The target is a response regulator receiver domain protein from an unclassified Bacteriovorax.

Target sequence: MIFSRPFRIVIIDDDESILNLLWKYLSQISGDEITFSAFTEPEEAMAFVEQHQVHIVITDLHLEDRNGADIITRCLKMEKGIQVIALSGDDRLLTAIDCFNRGAKYFLNKPVDKEAFQETIKSCVDFLDLWHKLLKNKLSSQSSRSKNEEEDKEKKEELALN

Starting minibinder: MSFLKFSGEERYDLAREFAKAVLRGDLTDERIEEILERHPQFREFVEKNKDVIKEKGEEWRKKGVSDLEDLAWMMLTLLMKLYFESNQ

Computed backbone of the complex, before any changes:
Amino acid sequence: MIFSRPFRIVIIDDDESILNLLWKYLSQISGDEITFSAFTEPEEAMAFVEQHQVHIVITDLHLEDRNGADIITRCLKMEKGIQVIALSGDDRLLTAIDCFNRGAKYFLNKPVDKEAFQETIKSCVDFLDLWHKLLKNKLSSQSSRSKNEEEDKEKKEELALN
Amino acid sequence: MSFLKFSGEERYDLAREFAKAVLRGDLTDERIEEILERHPQFREFVEKNKDVIKEKGEEWRKKGVSDLEDLAWMMLTLLMKLYFESNQ
Repeated sequence: MIFSRPFRIVIIDDDESILNLLWKYLSQISGDEITFSAFTEPEEAMAFVEQHQVHIVITDLHLEDRNGADIITRCLKMEKGIQVIALSGDDRLLTAIDCFNRGAKYFLNKPVDKEAFQETIKSCVDFLDLWHKLLKNKLSSQSSRSKNEEEDKEKKEELALN
Repeated sequence: MSFLKFSGEERYDLAREFAKAVLRGDLTDERIEEILERHPQFREFVEKNKDVIKEKGEEWRKKGVSDLEDLAWMMLTLLMKLYFESNQ
């Protein structure tokens, strides 16, 4: 599927005030370019991500069930091109390295800095925009080549028959 | 009361019903009431916000947004924004 606007973001944090803060940061980036849904329950969020096309998942690492890092692994195992951003109140280097090794696209410490968060989202969106344009161009070229190849094959077959 | 306490699928289903009405051009008080009869858990939240819901839906329709799933996610985002704004 071609990645087209609006892009779809899921936010996971058991602290509703964090969800509200991130919503405010997101609302300042775009008018209609991004959409989102927020969750305080990680298993509800993961069920939703499994049932819908989601482009970006933002997850706290320290959820009540202590499965935040597993969300990174689970999202990537879906093989849907989901970019995962990890949020952590733990500022230890090993925590960030673990997220990197699990395949997180970005890691941000709490308290979440507005500019760093918005730059991270813009980077994720730019990556999706790049691939959207690349894939759209390939589909157009593929269709044109297939049409031309079909015409050439017909001419070659006609000549071979006499 | 709290929009966020309902499951992600319940919230999405509501947003999708409104998105369908946007596409048809009939997101009216009457249509909203029909939707709420099927989704009564959202009645208080929607009644509080229905003027904004109708206004934004018409805005998107006039801009030519025509993909149902995109509209559903845009509506879902609006509903989430309205929830967070009312809890400030």

Nothing here was measured in a lab: both the structures and the effect of each edit are computed predictions.

## Candidate 1: G8Q

The binder's G8, in helix 1, only grazes the target's F39, E44 and F48. Per the model, G8Q probably lowers affinity sharply. Glutamine packs against all three, but the binder's E9 loses its hydrogen bond to target H52, and its F84 loses contact with target F36. A side chain here likely crowds the interface, so the starting sequence remains the working design.

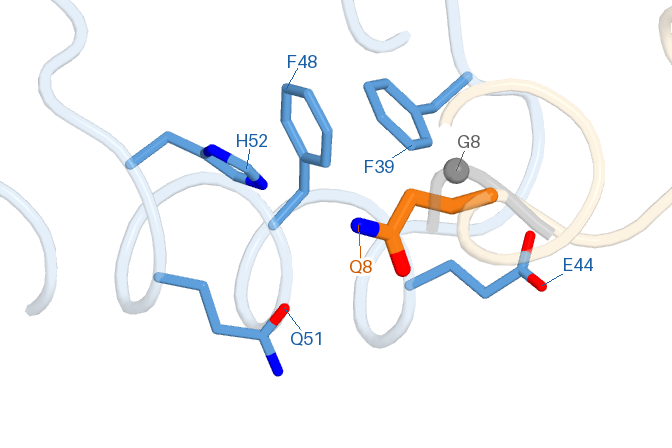
G8Q, with the old residue in gray, the new one in orange and target residues F39, E44, F48, Q51 and H52 in blue. In every panel, a dashed line is a polar contact in that particular model; the discussion ignores those that don't recur across predictions.

## Candidate 2: Y83W

Y83, in the binder's helix 4, packs against target E16 and hydrogen-bonds to it. Y83W is predicted to leave affinity as is. Tryptophan lacks the tyrosine hydroxyl and hardly reaches E16, which suggests that this contact contributes little. Tyrosine stays.

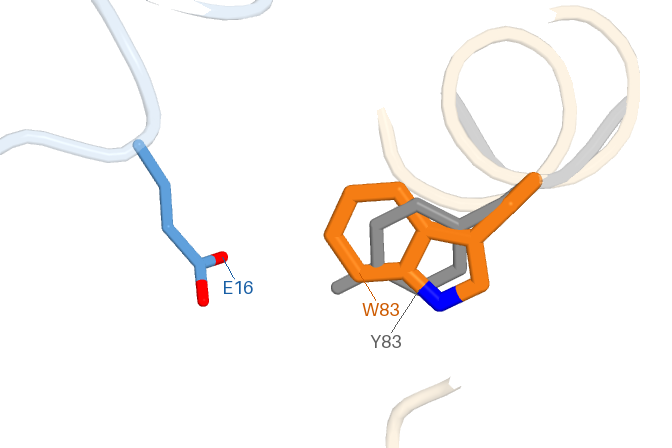
Y83W beside target E16.

## Candidate 3: T77S

The binder's T77, in helix 4, rests on target strand residues T35 and F36 and hydrogen-bonds to the F36 backbone. My guess, from the prediction, is that T77S strengthens binding. Serine keeps these contacts, while W60 in binder helix 3 gains packing and a hydrogen bond with target D32. Shedding a methyl group may let the binder settle more comfortably, even though its E59 now sits near the like-charged D32. T77S joins the working design.

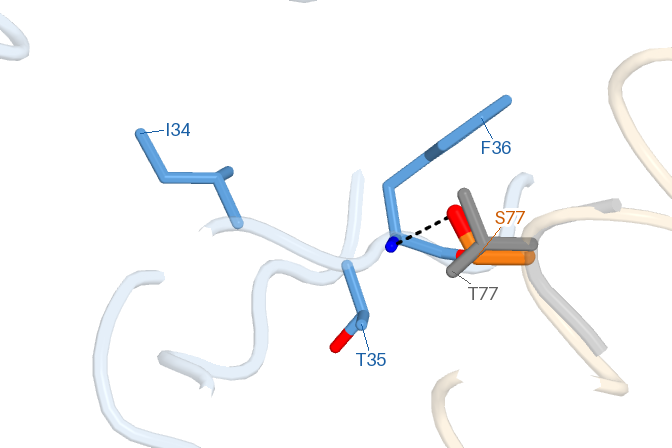
T77S with target I34, T35 and F36.

## Candidate 4: F84Q

F84, in binder helix 4, nestles among the target's L19, N20, W23, F36 and A38. Set against the working design, the F84Q variant is predicted to bind far more weakly. The model cannot place it on the target with confidence, so no new contacts can be read. A polar amide is probably a poor substitute for an aromatic ring in this mostly hydrophobic pocket. Phenylalanine stays.

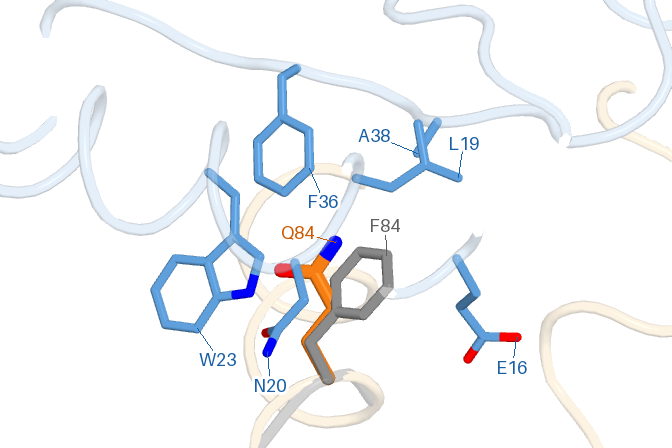
F84Q, overlaid on the earlier design's pose, with target E16, L19, N20, W23, F36 and A38.

## Candidate 5: M80F

The binder's M80, also in helix 4, lies against target F36 and A38. Per the model, M80F probably does not alter affinity. The ring keeps both contacts and adds target S37, which binder W73 now touches too. However, the binder's L76 leaves S37, F84 leaves A38, and Q88 loses its hydrogen bond to target N20. The extra bulk seems only to redistribute contacts, and the edit is not kept.

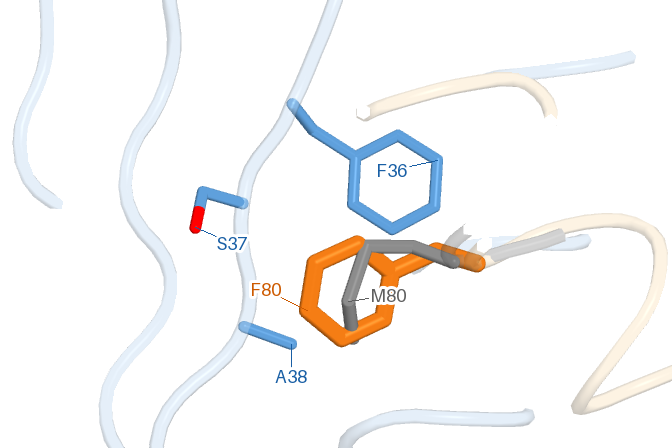
M80F with target F36, S37 and A38.

## Candidate 6: D67N

D67 sits in a binder loop and has no lasting contact with the target. D67N improves the predicted affinity. Asparagine makes no lasting contact either, and binder Y83 stops packing against target E16, so the contacts do not explain the gain. Removing a negative charge might help the loop or the longer-range electrostatics, but that is conjecture. The working design now carries T77S and D67N.

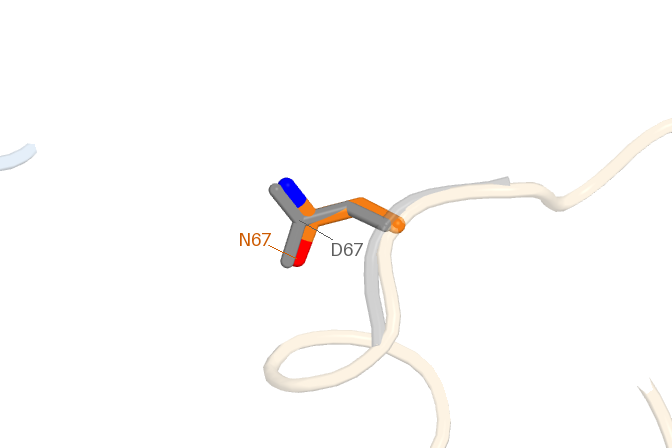
D67N, with no target residue near enough to be drawn.

## Candidate 7: G8R

This edit returns to the binder's G8 and its light touch on target F39, E44 and F48. Going by the model, my guess is that G8R greatly weakens binding. Arginine packs against those three and A47, forms a salt bridge and a backbone hydrogen bond with E44, and hydrogen-bonds to target Q51. Binder S2 and L76 also gain contacts, but E9 comes away from target H52 and W60 stops packing on target D32. As with glutamine, making room for a side chain appears to cost more than its contacts repay. Glycine stays.

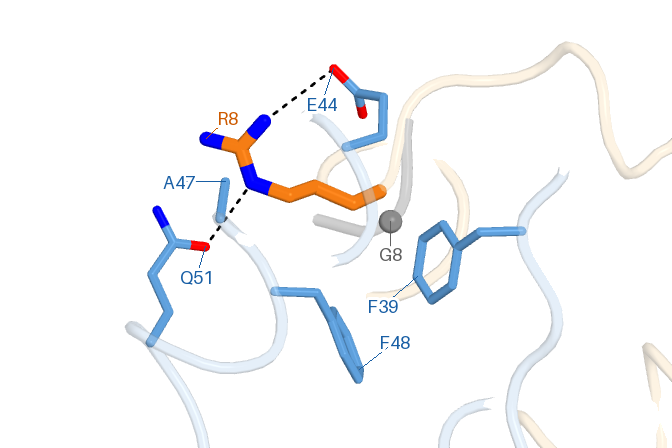
G8R with target F39, E44, A47, F48 and Q51.

## Candidate 8: S77N

In the working design, S77 touches target T35 and hydrogen-bonds to the backbone of target F36. The S77N variant's computed binding is inferior. Asparagine keeps the hydrogen bond and packs on both residues, yet binder W60 loses its hold on target D32, and binder M74 leaves T35. Threonine, asparagine and serine all make the backbone bond, so size is the likelier distinction, with the smallest fitting best. Serine is retained.

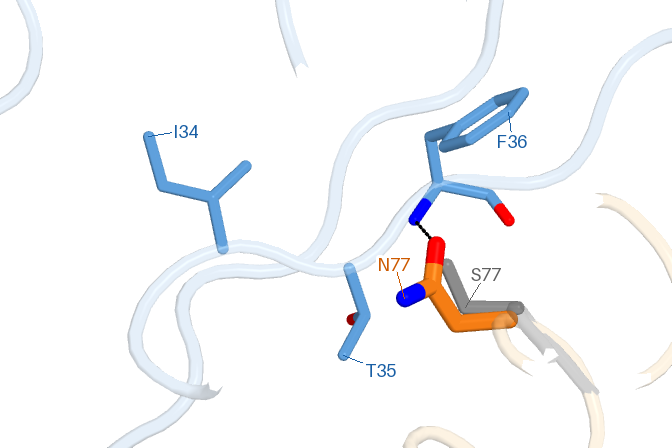
S77N with target I34, T35 and F36.

## Candidate 9: G8P

Proline now replaces the binder's G8, which skims target F39, E44 and F48. Per the model, G8P probably lowers affinity. Proline packs against the trio, and binder K56 gains a salt bridge to target D32, but binder L4 leaves target A38 and E9 again loses target H52. Proline may strain the helix, though the loss shared by all three replacements points to a lack of room. The edit is dropped.

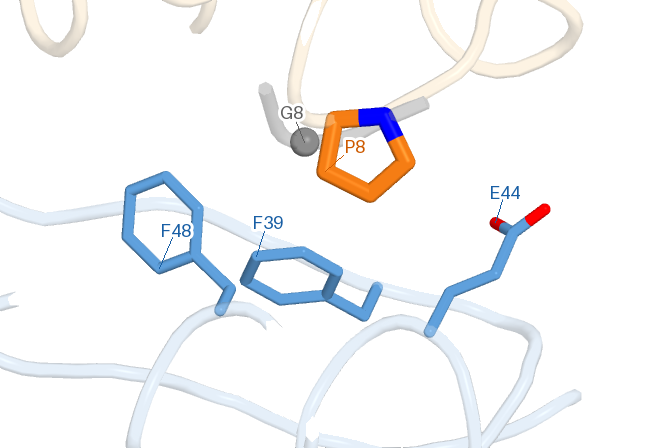
G8P with target F39, E44 and F48.

## Candidate 10: S7T

S7, in the binder loop just before helix 1, brushes target E44. In the prediction, S7T leaves affinity where it was. Threonine packs against E44 more fully, but a methyl group beside a charged side chain probably offers little. The working design keeps serine.

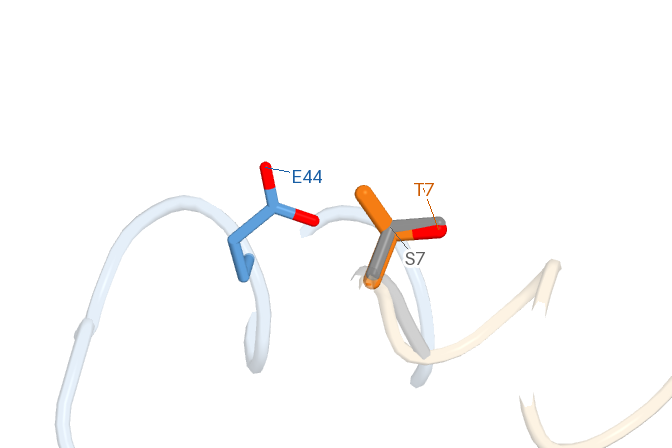
S7T beside target E44.

## Candidate 11: R11S

R11, in binder helix 1, hydrogen-bonds to the backbone of target A38 and packs against target F39. My reading of the model is that R11S weakens binding substantially. Serine makes no stable contact, and the binder's W60 and E59 both draw away from target D32. Arginine's long reach to the target backbone probably helps hold the whole binder in position, and it stays.

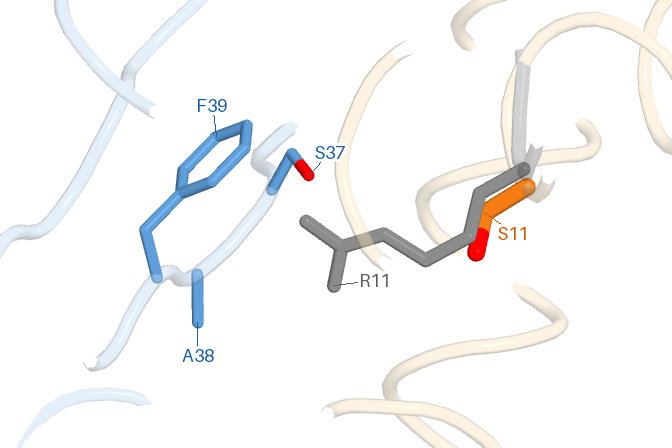
R11S with target S37, A38 and F39.

## Candidate 12: E85H

The binder's E85, late in helix 4, leans on target W23. The E85H variant is indistinguishable from the working design in predicted binding. Histidine makes only a glancing contact with W23, while binder Y83 resumes packing on target E16. The position seems peripheral, and the edit is not adopted.

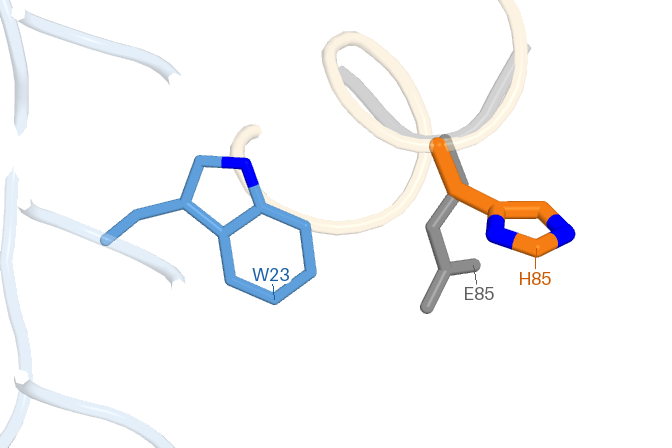
E85H beside target W23.

## Candidate 13: M80N

This time the binder's M80, which covers target F36 and A38, becomes small and polar. Per the model, M80N probably has no effect on affinity. Asparagine packs on target F36 and S37 and hydrogen-bonds to the A38 backbone, and binder Y83 again packs on target E16. The exposed edge of the strand apparently accepts either a polar partner or a hydrophobic cover. Methionine remains.

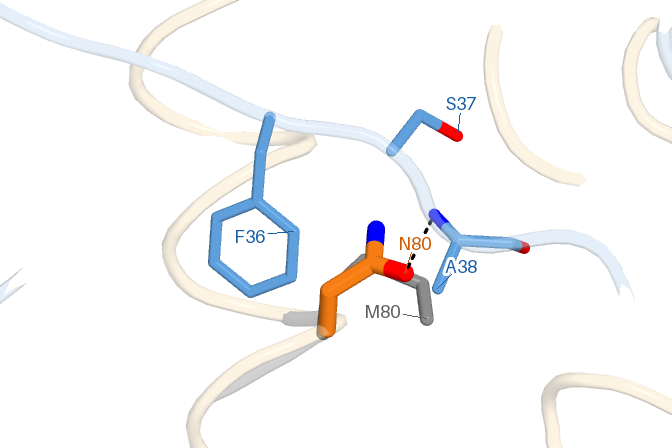
M80N with target F36, S37 and A38.

## Candidate 14: K81R

K81, in binder helix 4, lies against target W23 and F36. K81R is expected to leave affinity as is. Arginine keeps the W23 contact but not the one with F36. Either long, positively charged side chain can plausibly lie along the tryptophan ring, and lysine is kept.

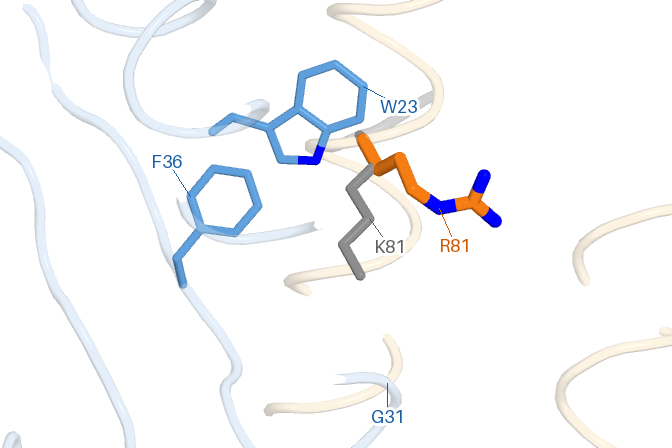
K81R with target W23, G31 and F36.

## Candidate 15: L76N

The binder's L76, in helix 4, packs against target S37. My guess from the model is that L76N leaves binding unchanged. Asparagine hydrogen-bonds to S37, as binder R11 now does, and binder S2 bonds to target E16, while W60 stops packing on target D32. New hydrogen bonds may simply replace ones made to water, giving no net gain. Leucine stays.

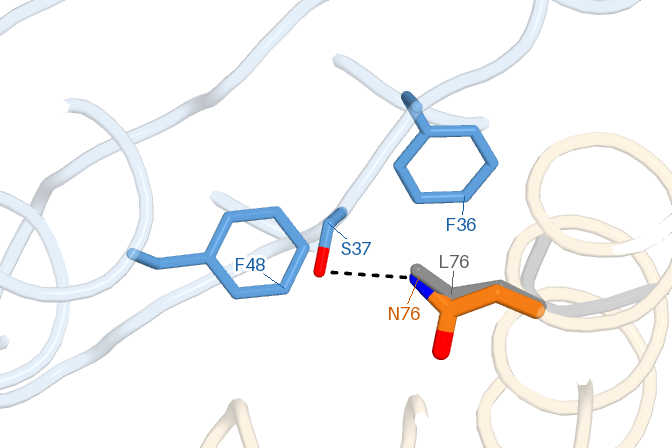
L76N with target F36, S37 and F48.

## The final design

The best design is candidate 6, which carries T77S and D67N. It is predicted to bind far better than the start, with a confidently modelled interface.

Final sequence: MSFLKFSGEERYDLAREFAKAVLRGDLTDERIEEILERHPQFREFVEKNKDVIKEKGEEWRKKGVSNLEDLAWMMLSLLMKLYFESNQ

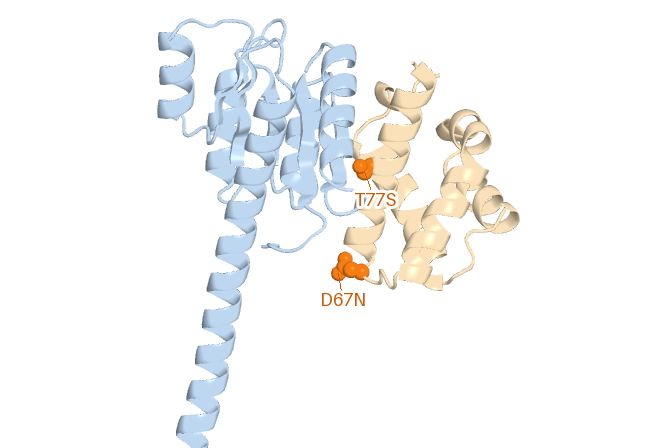
The final complex, with the target in pale blue, the binder in pale orange and the side chains of edits D67N and T77S as orange spheres.

## What this target wants

The predictions favor a binder that lays helix 4 along the target's T35–A38 strand. Binder position 84 calls for a large hydrophobe such as phenylalanine, filling the pocket lined by target L19, W23, F36 and A38. Position 77 does best with a small serine bonded to the target's F36 backbone. In helix 1, the model favors arginine at 11, reaching the target's A38 backbone, and glycine at 8, where the two proteins come close. Away from direct contact, it prefers asparagine to aspartate at 67, for reasons that remain unclear.

The binder's W73 packs broadly against target R8, T35, F36, F48 and V54, while binder D70 and K63 form salt bridges with target R8 and D32, respectively. These three were never edited, so their importance is inferred from structure alone. Binder positions 7, 76, 80, 81, 83 and 85 tolerate the replacements tried, without predicted benefit.

The predictions argue against adding bulk at binder positions 8 or 77, shortening R11, or making position 84 polar. They also warn against judging an edit by its own new contacts, since a residue can gain several while the rest of the interface loosens.